The target was the insertion element IS150 protein InsJ-like helix-turn-helix domain-containing protein, from bacteria.

Target sequence: MDTKSQRDITRKLKVLNYAVEHRNVAKTCRHFSIARETFYRWKRAYLAKGELGLIDSRPCPENPALRVSKEFEEKIIHLRTTYHFGPLKISWYLKKFLDINVSRTGCYGVLKCTSSDLI

Starting minibinder: QNILEIIEDIFESFEEIADILMRMANNGIISDEEGMRIMDIINDMDDEVEDMQDEVYEEIERERQNQ

Folding the sequences together gives this model.
């Protein structure tokens, strides 16, 4: 896991833990200067995906074995931006035409991480 | 079986269909173009189920806040 992703996790966990400690979401949102919508988005992501859901707009796998190589990332991004393929179709295309084996989940992860970079 | 498990089963079904289409295209039963067109349809459904999953998690969170 890279340093940027760990900082996102640590920062957002601090916010979520503050809300648990004080039992007050409104107070927490004021203290950290975030919208309530942002707080609940982080909470939902944490409940669904754990710490991986807290990576800011770019949830990347913690396990290095799940990480997609840089070369494959570039191909995934190209198919998304040029042809507007979704993750399942990208996975199928890569396997069929390029003999590249990246799961639907791997393609999804790259697209989610990259959309954070593009914003 | 709860709604989240049903959603995961649907995702698994889409992946199974994608694998079947891959084998059919590789064996010449369908053309690569036909495979891509069918994958387009499956991908649209996959996107819709992804949206449904997000909505379910949002509703669960709203219910927990009201307790």
């Amino acid at each position: 896991m890279d340093t940027k992703s760990q900082r996102d996790i640590t920062r957002k966990l601090k916010v979520l833990n503050y809300a648990v400690e004080h039992r007050n979401v409104a107070k927490t949102c004021r203290h950290f200067s975030i919208a309530r919508e942002t707080f609940y988005r982080w909470k939902r992501a944490y409940l669904a995906k754990g710490e991986l859901g807290l990576i800011d707009s770019r949830p990347c796998p913690e396990n290095p074995a799940l990480r997609v190589s840089k070369e494959f990332e570039e191909k995934i991004i190209h198919l998304r931006t040029t042809y507007h393929f979704g993750p399942l179709k990208i996975s199928w295309y890569l396997k069929k035409f390029l003999d590249i084996n990246v799961s639907r989940t791997g393609c999804y992860g790259v697209l989610k991480c990259t959309s954070s970079d593009l914003i | 079986q709860n709604i989240l498990e049903i959603i995961e089963d649907i995702f698994e079904s889409f992946e199974e269909i994608a694998d079947i289409l891959m084998r059919m295209a590789n064996n010449g039963i369908i053309s690569d173009e036909e495979g891509m067109r069918i994958m387009d349809i499956i991908n649209d459904m996959d996107d819709e189920v992804e949206d449904m999953q997000d909505e379910v998690y949002e509703e669960i969170e709203r219910e927990r806040q009201n307790q």

All structures and binding effects described here were predicted by computation, not measured.

The first mutant changed alanine 25 to histidine in the binder's first helix, where the alanine had grazed the target's Trp92 and Lys96. The prediction: a much worse binder. No reliable pose emerged, perhaps because the ring lacked room.

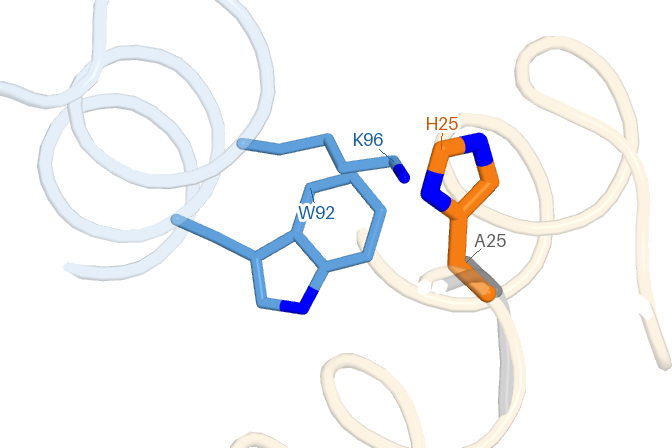
Alanine 25 to histidine near Trp92 and Lys96, with the old side chain gray, the new one orange and target residues blue. Only one of the repeated predictions is pictured each time, with dashes for its possible hydrogen bonds; the discussion ignores those that don't recur across predictions.

Next came asparagine 26 to glutamate in the first helix and glutamate 58 to tryptophan in the second. The old residues had formed a hydrogen bond to the target's Lys96 and a salt bridge with its Arg44, respectively. Together, the changes weakened predicted affinity. The pose shifted, Glu26 only brushed Lys96 and Trp58 found no lasting partner, so either lost polar contact could have been responsible.

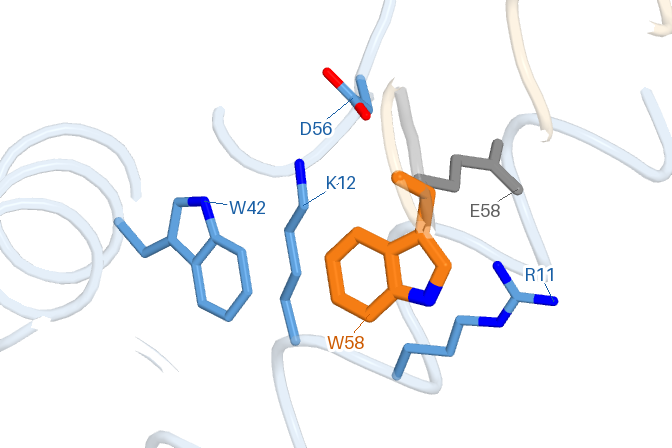
Glutamate 58 to tryptophan, with target Arg11, Lys12, Trp42 and Asp56.

Another mutant combined asparagine 26 to tryptophan, at that same hydrogen-bonding position, with methionine 39 to glutamate. Met39, in the second helix, had rested against the target's Leu88 and Trp92. This variant seemed, in the model, to bind far less strongly than the starting design. It had no dependable pose; burying a charge against nonpolar residues was one plausible cause.

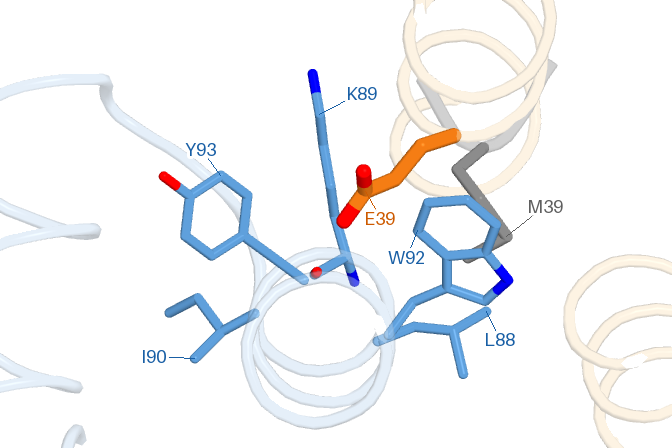
Methionine 39 to glutamate, with target Leu88, Lys89, Ile90, Trp92 and Tyr93.

Methionine 22 to glutamate, aspartate 32 to leucine and glutamate 50 to proline were tried together. First-helix Met22 had lain against the target's Trp92, Lys95 and Lys96. In the second helix, Asp32 had paired with Lys96 and touched Phe97, while Glu50 had paired with Arg104 and touched Tyr108. With these changes, predicted affinity fell steeply. No credible pose remained, and lost salt bridges or a proline-distorted helix might have explained it.

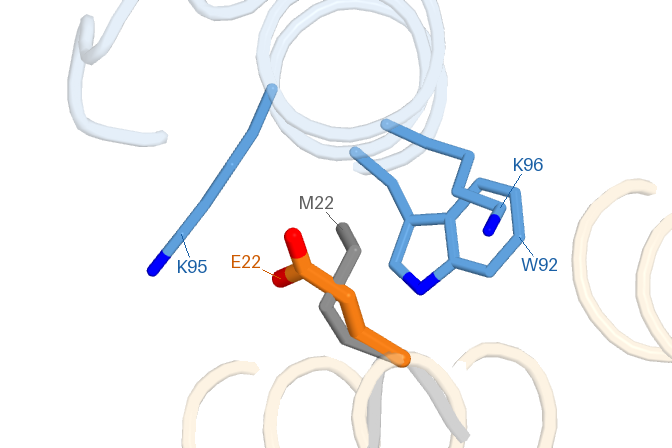
Methionine 22 to glutamate, with target Trp92, Lys95 and Lys96.

In the second helix, methionine 36 to asparagine was combined with glutamate 50 to arginine and glutamate 61 to aspartate. Met36 had nestled among the target's Phe85, Lys89, Trp92, Tyr93 and Phe97; Glu50 had paired with Arg104, and Glu61 had no stable partner. The set was expected to weaken the complex. Asn36 hydrogen-bonded to the Lys89 backbone but retained only Phe97 among its aromatic neighbors, and Arg50 put positive charge beside Arg104. Both probably hurt.

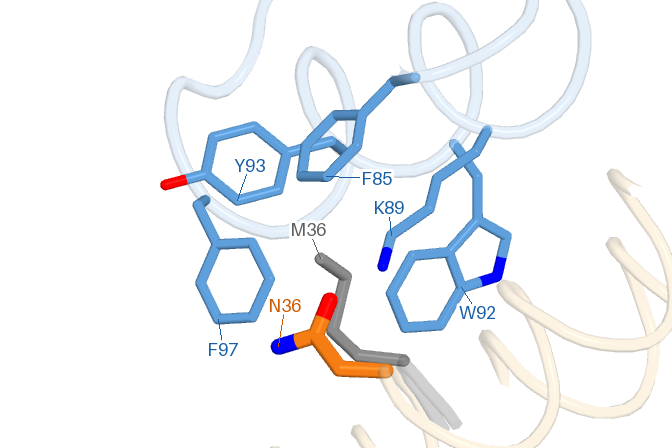
Methionine 36 to asparagine, with target Phe85, Lys89, Trp92, Tyr93 and Phe97.

Glutamate 50 to glutamine, on its own, removed the charge that had paired with the target's Arg104. The prediction: a better binder, which became the current lead. Gln50 hydrogen-bonded to Arg104 and still touched Tyr108, while a shift in pose let the binder's Asp54 hydrogen-bond to Tyr108. A neutral amide apparently satisfied the arginine while allowing a better fit.

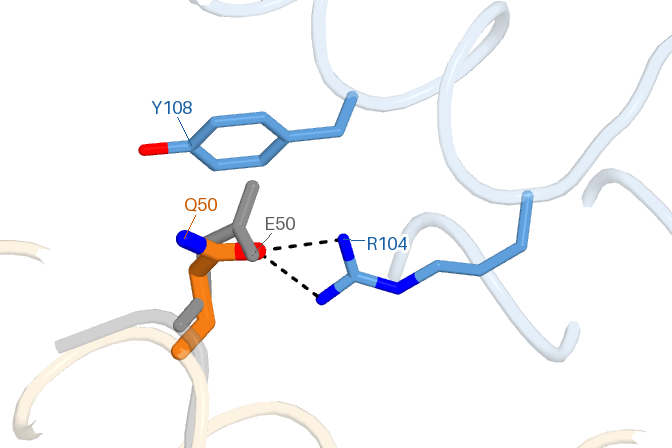
Glutamate 50 to glutamine, with target Arg104 and Tyr108.

Arginine 64 to glutamate and glutamine 65 to alanine altered the end of the second helix, where neither residue had consistently touched the target. They left computed affinity about as it was. Although the pose moved, Ala65 merely skimmed the target's Arg41 and Glu64 stayed free, so this end probably contributed little.

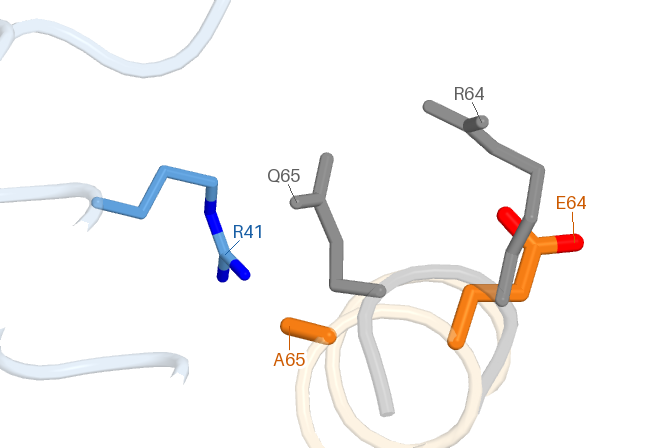
Arginine 64 to glutamate and glutamine 65 to alanine, with target Arg41.

Glutamate 61 to aspartate, now alone, shortened a side chain with no regular target partner. The modelled variant bound about as strongly as the current lead. Asp61 had no partner either, which likely explained the indifference.

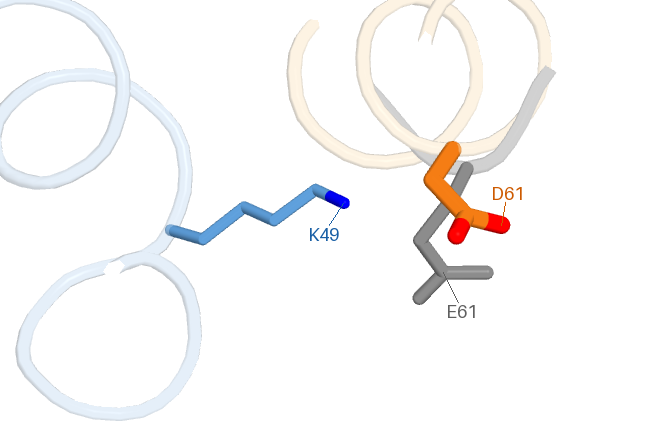
Glutamate 61 to aspartate, with target Lys49.

Methionine 22 to leucine replaced the residue lying against the target's Trp92, Lys95 and Lys96. With leucine there, predicted affinity held steady. It kept the same neighbors, and small contact gains and losses elsewhere seemingly balanced out.

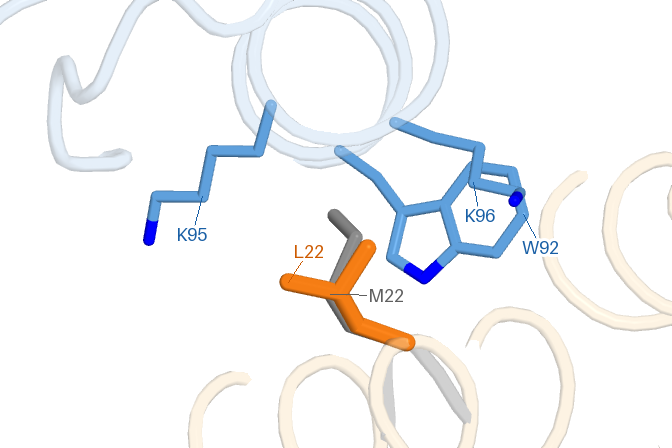
Methionine 22 to leucine, with target Trp92, Lys95 and Lys96.

The next mutant carried alanine 18 to aspartate, aspartate 46 to valine and arginine 64 to serine. First-helix Ala18 had made a backbone hydrogen bond to the target's Trp92, second-helix Asp46 had touched Leu88 and paired with Arg104, and Arg64 had been free. The combination was expected to loosen the complex. In a shifted pose, Asp18 hydrogen-bonded to Trp92, but the binder's Leu21 left that ring. Val46 touched Leu88 and Arg104 without a salt bridge, a plausible source of the decline.

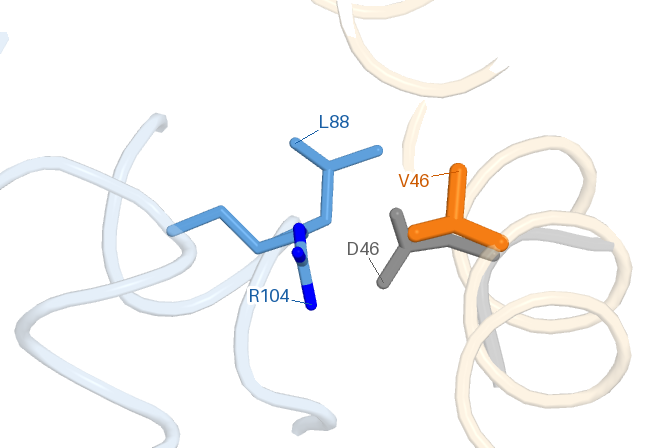
Aspartate 46 to valine, with target Leu88 and Arg104.

Methionine 22 to serine shrank the side chain facing the target's Trp92, Lys95 and Lys96. The prediction: essentially no change in binding. Ser22 made little contact, but the binder resettled, bringing its Ala18 against Trp92 and its Asp19 into a salt bridge with Lys95. These may have offset the lost packing.

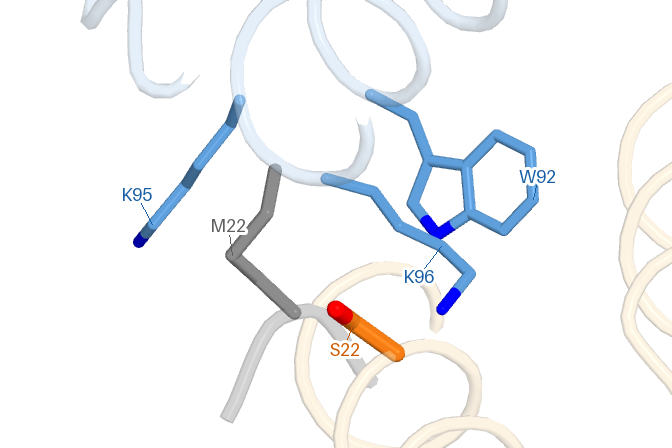
Methionine 22 to serine, with target Trp92, Lys95 and Lys96.

Glutamate 15 to asparagine, in the first helix, accompanied glycine 35 to valine, in the second. Glu15 had leaned on the target's Arg104, and Gly35 had just reached Trp92. The pair lowered computed affinity. Asn15 made only glancing contacts, while Val35 pressed against Trp92. The pose shifted, and the binder's Leu21 and Met36 lost Trp92 and Phe97, respectively, suggesting that the added bulk may have displaced them.

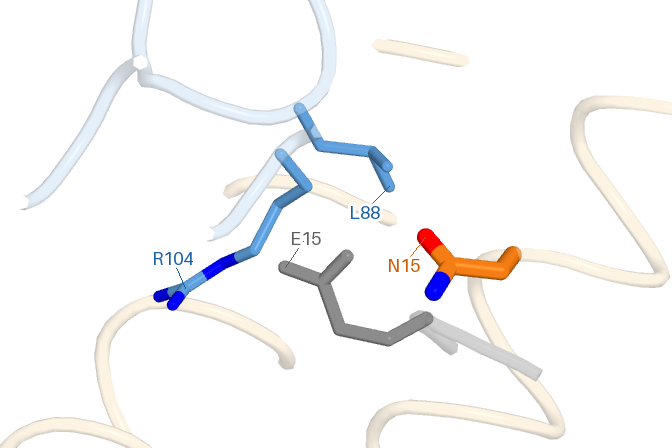
Glutamate 15 to asparagine, with target Leu88 and Arg104.

Glutamate 12 to arginine was paired with asparagine 43 to aspartate. First-helix Glu12 had no steady partner; second-helix Asn43 had touched the target's Gly86 and Lys89 and hydrogen-bonded to the Leu88 and Lys89 backbone. This variant appeared, in the model, to bind more strongly than the current lead, and replaced it. Asp43 added a backbone hydrogen bond to Gly86, though the binder's Asp54 lost its bond to Tyr108. A carboxylate suits the exposed backbone amides where a helix begins, as the target's did here. That was the likelier explanation, since Arg12 stayed free, but neither change was tested alone.

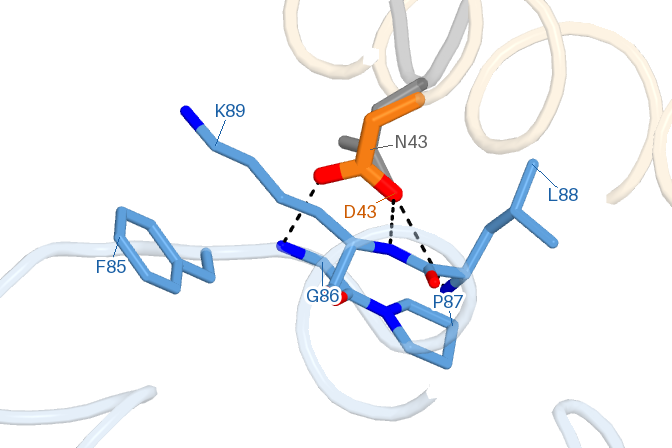
Asparagine 43 to aspartate, with target Phe85, Gly86, Pro87, Leu88 and Lys89.

Glutamate 15 to glutamine, aspartate 40 to serine and aspartate 54 to asparagine followed. Glu15 had by then only skimmed the target's Leu88 and Arg104; in the second helix, Asp40 had formed a salt bridge with Lys89 and Asp54 had grazed Tyr108. Predicted affinity rose, making this the current lead. Gln15 remained peripheral, Ser40 hydrogen-bonded to Lys89, and Asn54 restored the bond to Tyr108. That bond may have helped, as may reduced repulsion among the binder's acidic residues, but the contributions could not be separated.

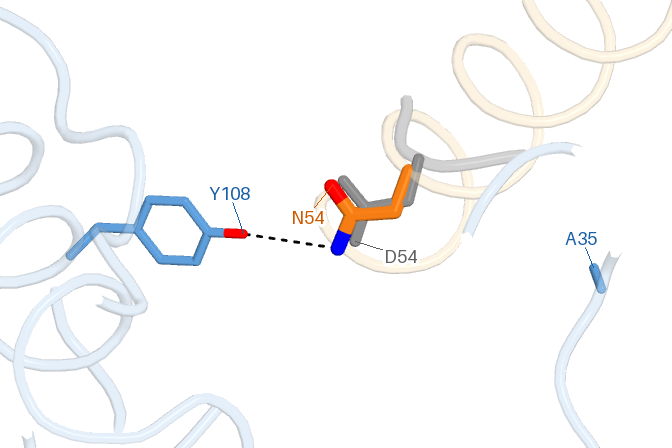
Aspartate 54 to asparagine, with target Ala35 and Tyr108.

Methionine 39 to tyrosine put a ring where the methionine had met the target's Leu88 and Trp92. This was expected to weaken the complex severely. No trustworthy pose was found, suggesting that the site needed a slim, flexible, nonpolar chain.

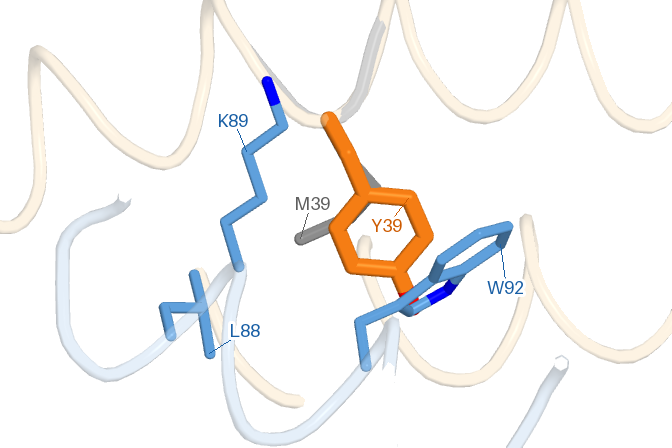
Methionine 39 to tyrosine, with target Leu88, Lys89 and Trp92.

Methionine 36 to tyrosine replaced the residue amid the target's Phe85, Lys89, Trp92, Tyr93 and Phe97. The prediction: a worse binder. Tyr36 gained a hydrogen bond to Lys89 but lost Trp92 and Phe97. Like asparagine earlier, it apparently fitted this aromatic pocket less well than methionine.

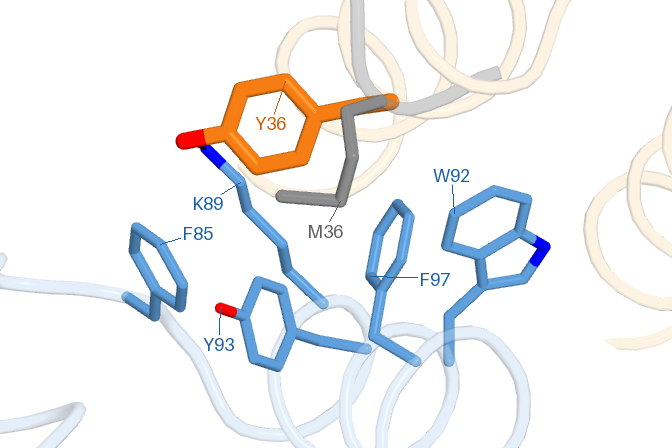
Methionine 36 to tyrosine, with target Phe85, Lys89, Trp92, Tyr93 and Phe97.

Serine 40 to threonine added a methyl group to the residue hydrogen-bonded to the target's Lys89. It left modelled affinity much the same, and the current lead stood. Thr40 kept the bond, so either hydroxyl seemed adequate.

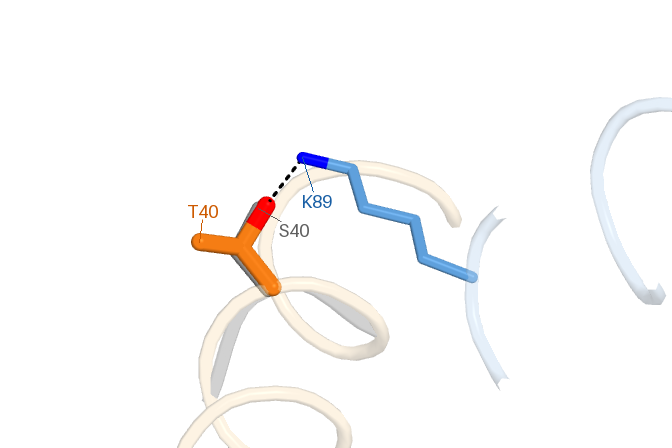
Serine 40 to threonine, with target Lys89.

The best design, predicted to bind far better than the start and with a confidently modelled interface, carried Arg12, Gln15, Ser40, Asp43, Gln50 and Asn54.

Final sequence: QNILEIIEDIFRSFQEIADILMRMANNGIISDEEGMRIMSIIDDMDDEVQDMQNEVYEEIERERQNQ

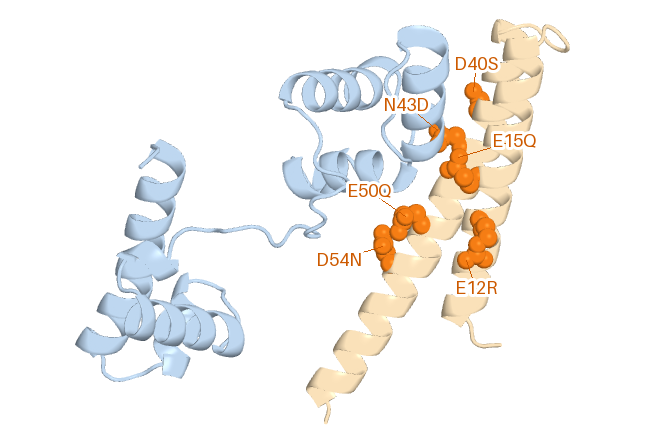
The final complex, with the target pale blue, the binder pale orange and side chains differing from the start as orange spheres.

The predictions favored flexible, nonpolar methionines at binder positions 36 and 39, against the target's Trp92 and its neighbors, with small residues at 25 and probably 35. Around that core, the preferred designs had Asp43 at the target's Gly86-to-Lys89 backbone, a small hydroxyl at 40 for Lys89, and neutral amides at 50 and 54 for Arg104 and Tyr108. They also retained Asn26 and Asp32 for Lys96 and Asp46 for Arg104, although these were only replaced alongside other changes. Binder position 22 accepted leucine or serine, and the far end of the second helix mattered little. The predictions argued against rings at binder positions 25, 36 and 39 and, less certainly, against charge at 39 and proline or positive charge at 50.